# Side-chain swaps in an antibody Fv against a DUF167 protein

The target was the DUF167 domain-containing protein from *Thermoflavifilum*.

Target sequence: MQTTLTIHVHAPARQARYRWLDTSTLKMHVCAPREKGKANEQLIADLASHLHLNKQDIQMVSGHTSTLKRVILPLSLEEIHQRMP

Starting Fv: VH: QVQLQQSGAELARPGASVKLSCKATGYSFIYYDIQWVKQRPGQGMEWIGAISPLIDKIRYTQKFKGKATLTADKSSSTAFMQLRSLASEDSAVYYCARPPPGDSALAMAYWGQGTTLTVSS VL: QAVVTQESALTTSPGETVTLTCRSSTGAVGDDYLANWVQEKPDHLFTGLIGGTSDRAPGVPARFSGSLIGDKAALTITGAQTEDEAIYFCALWYESLWVFGGGTKLTVL

Backbone model:
Amino acid sequence: MQTTLTIHVHAPARQARYRWLDTSTLKMHVCAPREKGKANEQLIADLASHLHLNKQDIQMVSGHTSTLKRVILPLSLEEIHQRMP
Amino acid sequence: QVQLQQSGAELARPGASVKLSCKATGYSFIYYDIQWVKQRPGQGMEWIGAISPLIDKIRYTQKFKGKATLTADKSSSTAFMQLRSLASEDSAVYYCARPPPGDSALAMAYWGQGTTLTVSS
Amino acid sequence: QAVVTQESALTTSPGETVTLTCRSSTGAVGDDYLANWVQEKPDHLFTGLIGGTSDRAPGVPARFSGSLIGDKAALTITGAQTEDEAIYFCALWYESLWVFGGGTKLTVL
């Protein structure tokens, strides 16, 4: 099962954290600076860690230069919430 | 198969309240938002708000704060919208809608059949 | 409050390509507005077609496509069919709230 999540990204943050804005929209704070894809790389790493995925399993499909990003995850929305309460 | 079944037509007097229901079947209810939309005859569509059952979060457009109250009963997989202090401008068809599985950017893929509310003196 | 603007009416013919647009009063429409397109057929039959600018809902025919054109969101019907005669609403996302456009009545003659 695949899910495309919408993610609001705050970067840089002093502490990594996340919260759900609705059942399908995630707010994530990443510690990397906004420079040239560093925040995007850190976002993918943080997601992989929370979800127990490899980074290559996560595909960013829009928002590379925006604070609003969409990513494809190889998990159902139920599995995502179970791993990221 | 995803299905949203809405309650039947309502006839109400000005000043009364009404509670509309939207029963969801064919999916895990708590993991998907339920959107509520108003359509008046010959008019466009107004987004009223949404409820996120898993995280107990409710959002309203400013116009509907104080007019509409959204709730959900997780055990019956039913979302509710209460409209209070009814007036003639509340006469409309009200819809519930939800996203498809797997794509959070598709907010209103599946729609209920609508509930007609008529407010008359 | 943001205002979302659509053409009030458009006419096309079977087999033609037609494009409906959706403009925001707040500026150019980008992917972050998550444009949704909804079709209304007679007797209040609503179907979501497109979300996230370009993502087709399950079961929606491939002739429906979503995009950004200039500063607007767009719904393109490539090879319009008579059953595509309907009212089409767009909705734009403003950081947690949806705002609908006024709808476009598409006539297919």

All structures and binding effects described here were computed, and none was tested by experiment.

## Contacts with target D22, L68 and R70

The first candidate swapped R to S at position H:59 and L to W at position L:34 (H: and L: mark the binder's sequentially numbered heavy and light chains; target residues are unprefixed). The arginine had formed a salt bridge with D22, and the leucine had rested against L68. Predicted affinity was far lower than for the starting design. No reliable binding mode emerged, so the lost charge and added bulk could not be disentangled.

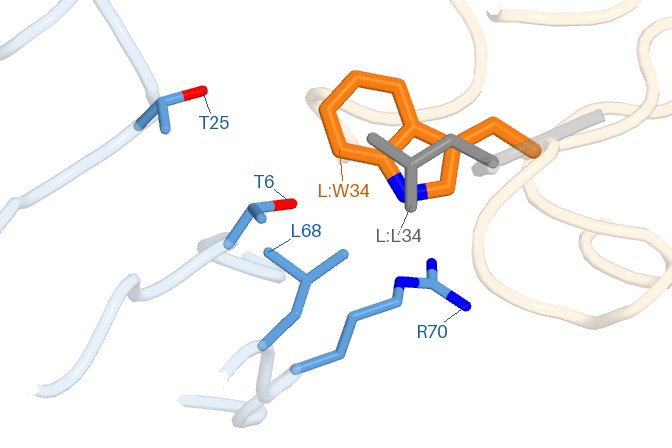
L to W at position L:34 near T6, T25, L68 and R70, with the old side chain gray, the new one orange and target residues blue. Each close-up shows one of several predicted models, with close polar atoms joined by dashes; some don't hold up in repeat predictions, and the text doesn't count them.

The next candidate combined S to Y at position H:28, I to S at H:30, S to A at H:52 and G to D at L:52. The original residues had, respectively, hydrogen-bonded to E78, grazed T23, contacted D22 and bonded to R70 through the backbone. This set came out far behind in the prediction, with a placement too uncertain to reveal why.

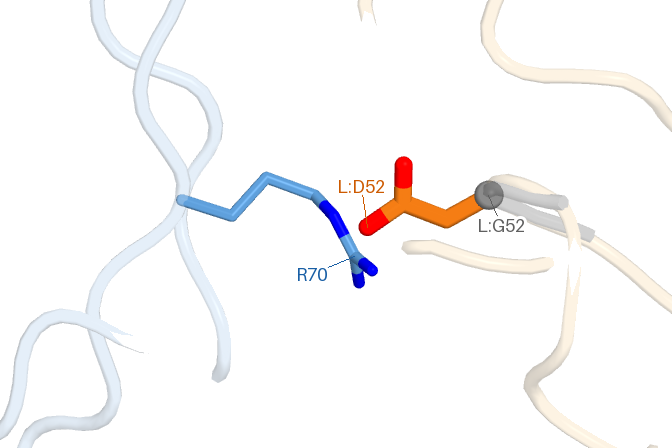
G to D at position L:52 beside R70, superimposed on the earlier pose.

## The heavy-chain loops along target R19 to S24

A swap of K to N at position H:57 removed a lysine that bonded to the L21 backbone but lay near the similarly charged R19. It came with P to E at H:101, which had touched M1, and two swaps at sites without lasting contacts, M to F at H:108 and W to N at L:98. The predicted effect was positive, and this candidate became the incumbent. H:N57 only brushed L21, and the other new residues made no stable contact. Relief of charge repulsion may have contributed.

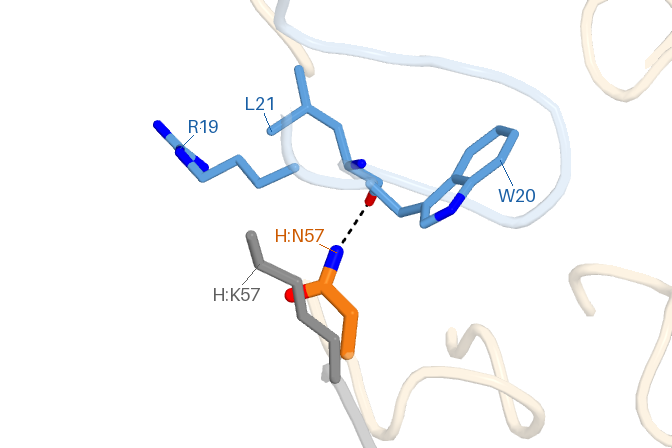
K to N at position H:57 beside R19, W20 and L21.

The incumbent then received Y to F at position H:32, I to D at H:55, D to N at L:31 and D to A at L:55. H:I55 had packed against W20, L21 and D22, and L:D55 had paired with R70, while H:Y32 and L:D31 merely skimmed the target. The combination was computed to be strongly unfavorable. Although H:F32 reached L77 and L:N31 met S66, H:D55 disengaged and L:A55 could not form the salt bridge. Those losses, with a new acid near D22, probably outweighed the gains.

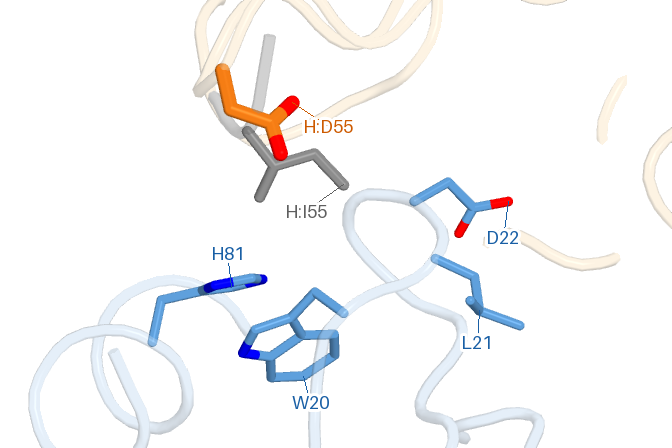
I to D at position H:55 with W20, L21, D22 and H81.

Another candidate paired L to V at position H:54, which lay against H81, with S to P at H:104, which hydrogen-bonded to D22 and S24. Predicted affinity was higher, and both swaps were retained. Valine still met H81, proline settled against T3 and S24, and CDR-H1 recovered earlier contacts with the target helix. Proline restricts backbone motion and may have steadied CDR-H3, although its effect was not isolated.

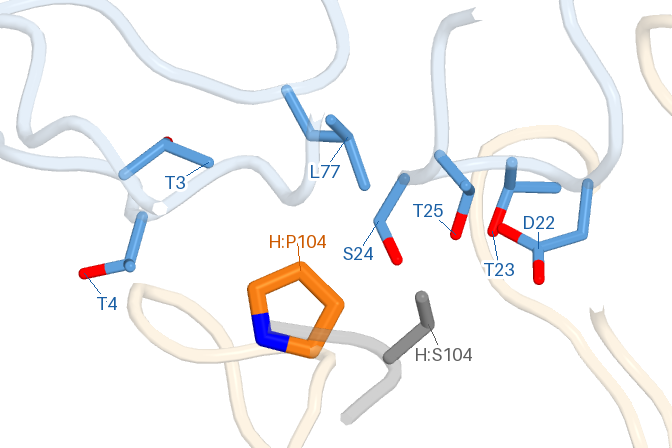
S to P at position H:104 among target residues including T3, T4, D22 and S24.

## CDR-H1 between target T23 and the helix

Swapping Y to N at position H:31 removed a ring lying against E78 and H81, while R to S at H:59 removed a now marginal contact with L21 and D22. The pair was predicted to diminish binding sharply. The complex could not be modeled with confidence, so lost aromatic packing remained only a plausible cause.

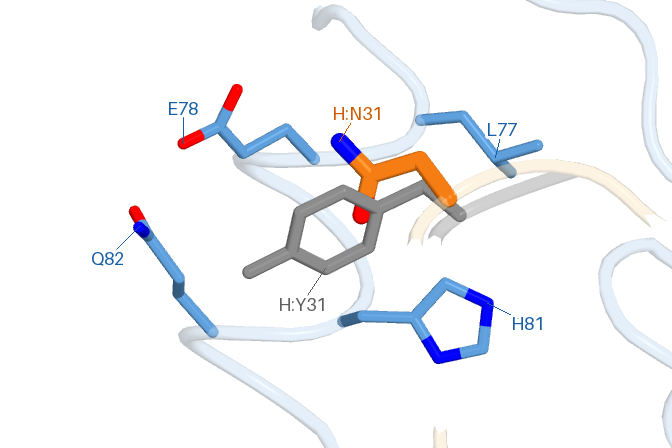
Y to N at position H:31, overlaid on the earlier pose near L77, E78, H81 and Q82.

Next came D to L at position H:33 and P to R at H:53. The aspartate had hydrogen-bonded to T23 through both side chain and backbone, whereas the proline had scarcely reached that residue. This candidate fell far behind the incumbent in the prediction and had no dependable pose. Leucine's side chain cannot form hydrogen bonds, and arginine may have disturbed CDR-H2.

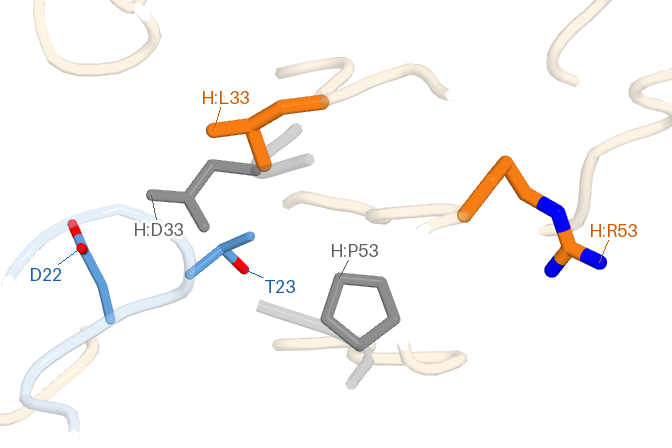
D to L at position H:33 and P to R at H:53 beside D22 and T23.

A further candidate carried Y to L at position H:32, E to N at H:101, D to A at H:103 and D to Q at L:55. The tyrosine had leaned on L77, the glutamate had grazed M1, and both aspartates had formed salt bridges with R70. The predicted effect was strongly negative. H:L32 only skimmed T23, the other new residues lacked stable contacts, and H:G102 lost its backbone bond to T4. Removing the acids around R70 was probably part of the cost.

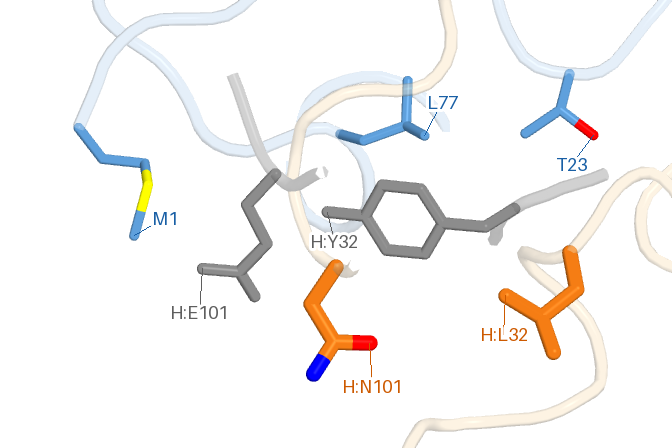
Y to L at position H:32 and E to N at H:101 with M1, T23 and L77.

Y to Q at position H:31 was then joined with G to N at H:102, altering the residues that packed against E78 and H81 and paired with the T4 backbone. Predicted affinity was much lower, and no trustworthy arrangement was found. Glutamine lacks tyrosine's flat surface and asparagine is less flexible than glycine, so either could have mattered.

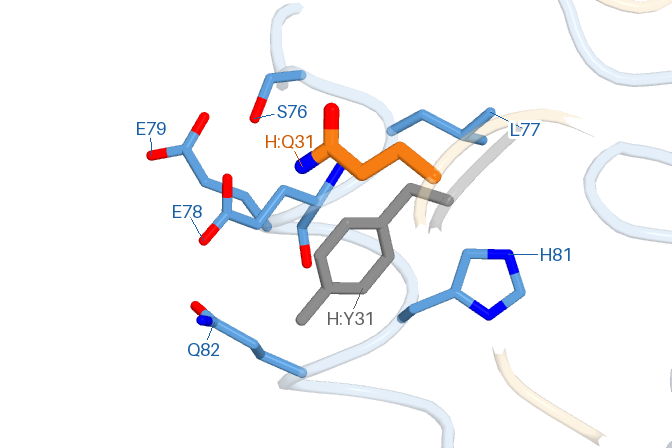
Y to Q at position H:31, placed on the earlier pose near target residues including E78 and H81.

## The light-chain edge and the heavy-chain center

The following candidate swapped L to I at position H:106, which had no persistent partner, and G to A at L:52, which by then only brushed R70. It came out ahead in the prediction and became the incumbent. L:A52 packed against R70, while H:I106 still made no stable contact. The added methyl group may have filled a small gap, though isoleucine could have acted indirectly on loop shape.

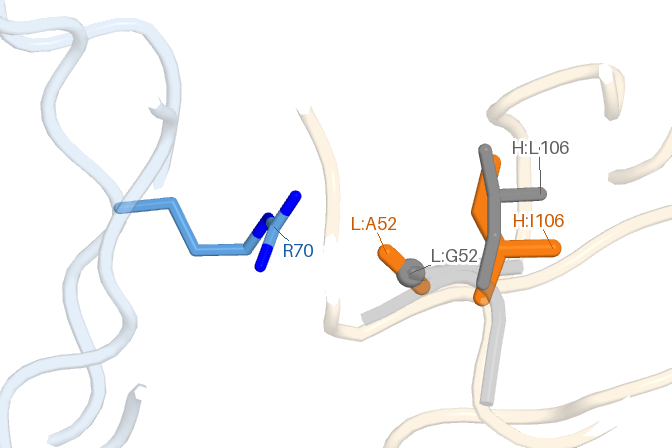
G to A at position L:52 and L to I at H:106, shown with R70.

D to Y at position H:33 replaced the acid that bonded to T23 beside the like-charged D22, and Y to H at L:33 replaced a ring that grazed L68. Together they were computed to be highly unfavorable. H:Y33 preserved the packing and its own backbone bond but lost the side-chain hydrogen bonds, and L:H33 found no partner. The aspartate's bonds appeared to be worth more than any repulsion from D22.

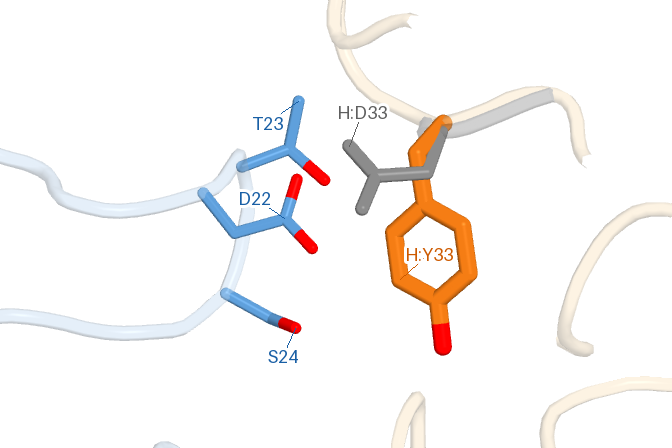
D to Y at position H:33 against D22, T23 and S24.

Y to D at position H:32 and D to W at L:31 changed residues that had packed against L77 and hydrogen-bonded to S66, respectively. These swaps were predicted to diminish binding greatly. H:D32 bonded to T23 through its backbone and L:W31 met S62, but H:G102 lost its bond to T4 and H:D103 its salt bridge to R70. An acid probably suited the nonpolar L77 poorly, and the bulky tryptophan may have shifted the interface.

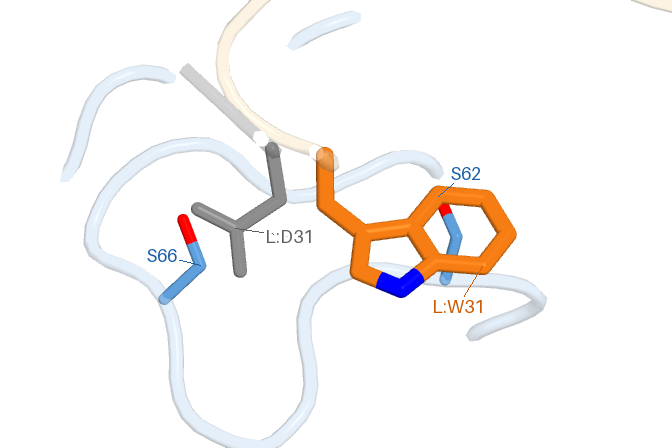
D to W at position L:31 near S62 and S66.

## Packing at target W20, H81 and L68

One candidate swapped I to V at position H:55, shortening the side chain against W20 and D22, and reverted I to L at H:106, which lacked a steady contact. Predicted affinity was lower. Valine kept W20 but lost D22, so reduced packing was a possible cause, as was the reversion.

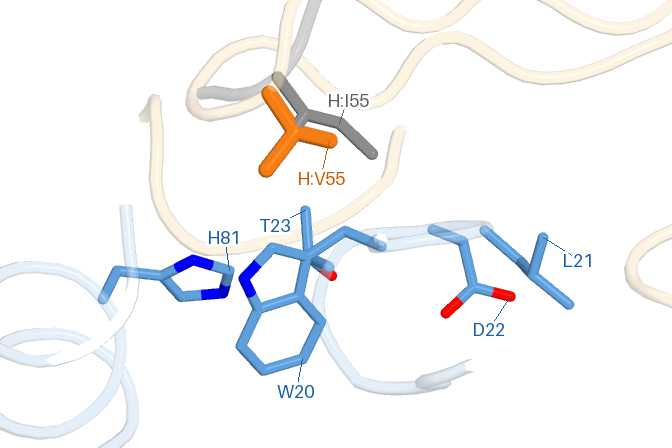
I to V at position H:55 near W20, L21, D22, T23 and H81.

I to V at position H:55 recurred alongside G to N at H:102, P to S at H:104 and A to G at L:52. The latter three residues had engaged the T4 backbone, T3 and S24, and R70, respectively. The candidate came out far behind in the prediction. Valine now kept both W20 and D22, and asparagine retained the T4 bond. H:S104 hydrogen-bonded to S24, but the proline and alanine packing was gone, which may partly explain the decline.

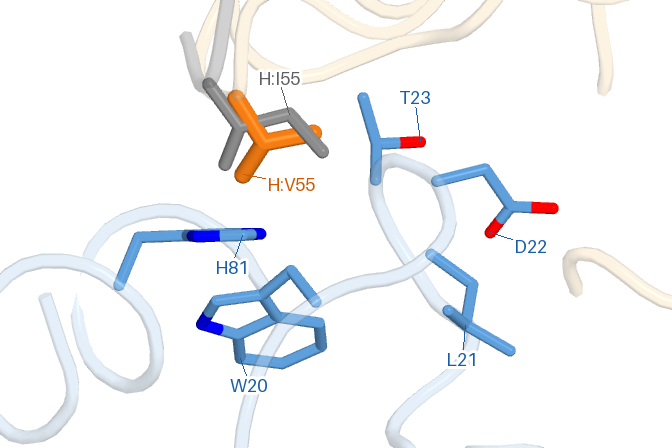
I to V at position H:55 with neighboring target residues including W20 and D22.

Y to R at position H:31 and W to F at L:93 replaced the rings resting on E78 and H81 and on T25 and L68. The predicted effect was markedly negative. Arginine formed no salt bridge with E78 and only grazed T23 and L77, while phenylalanine contacted L21, D22 and T25 but not L68. Broad aromatic surfaces seemed to fit better at one or both sites.

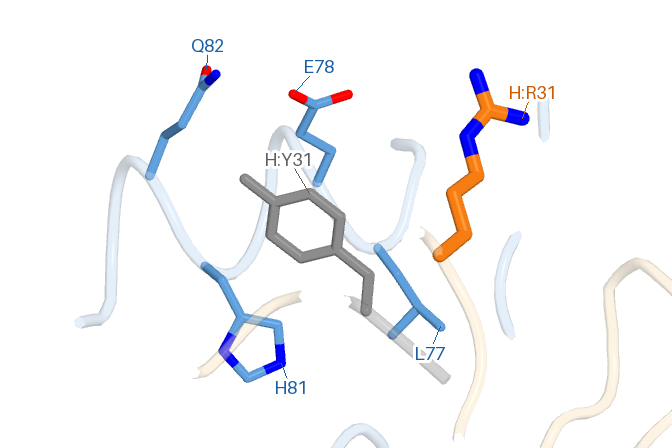
Y to R at position H:31 facing L77, E78, H81 and Q82.

## The interface as a whole

The best design carried H:V54, H:N57, H:E101, H:P104, H:I106, H:F108, L:A52 and L:N98. Its predicted affinity was far higher than that of the starting Fv, and its interface was modeled with confidence.

Final Fv: VH: QVQLQQSGAELARPGASVKLSCKATGYSFIYYDIQWVKQRPGQGMEWIGAISPVIDNIRYTQKFKGKATLTADKSSSTAFMQLRSLASEDSAVYYCARPPEGDPAIAFAYWGQGTTLTVSS VL: QAVVTQESALTTSPGETVTLTCRSSTGAVGDDYLANWVQEKPDHLFTGLIGATSDRAPGVPARFSGSLIGDKAALTITGAQTEDEAIYFCALWYESLNVFGGGTKLTVL

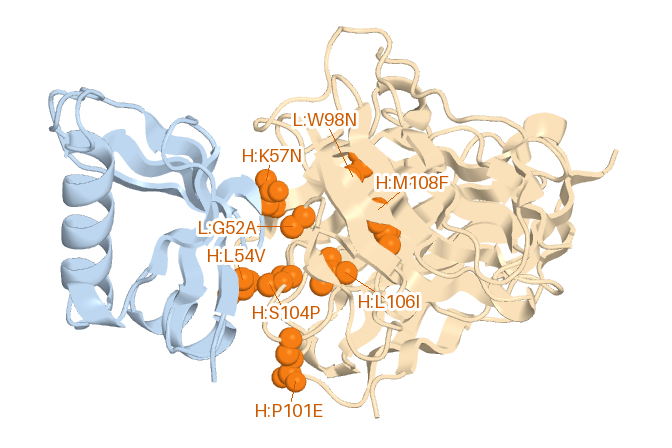
The final complex, with the target pale blue, the binder pale orange and side chains differing from the start as orange spheres.

Because swaps always came in groups, preferences at single positions remained inferences. The predictions favored tyrosines at H:31 and H:32 against the target helix, aspartate at H:33 bonding to T23, valine at H:54 against H81, and isoleucine at H:55 against W20. In CDR-H3 they favored glycine at H:102 pairing with the T4 backbone and proline at H:104. R70 was best served by acids at H:103 and L:55 with a small nonpolar residue at L:52, and L68 by the hydrophobic L:L34 and L:W93.

The predictions disfavored candidates that put nonaromatic residues at H:31 or H:32, replaced H:D33, shortened or charged H:I55, neutralized the acids around R70, or placed asparagine at H:102 or serine at H:59.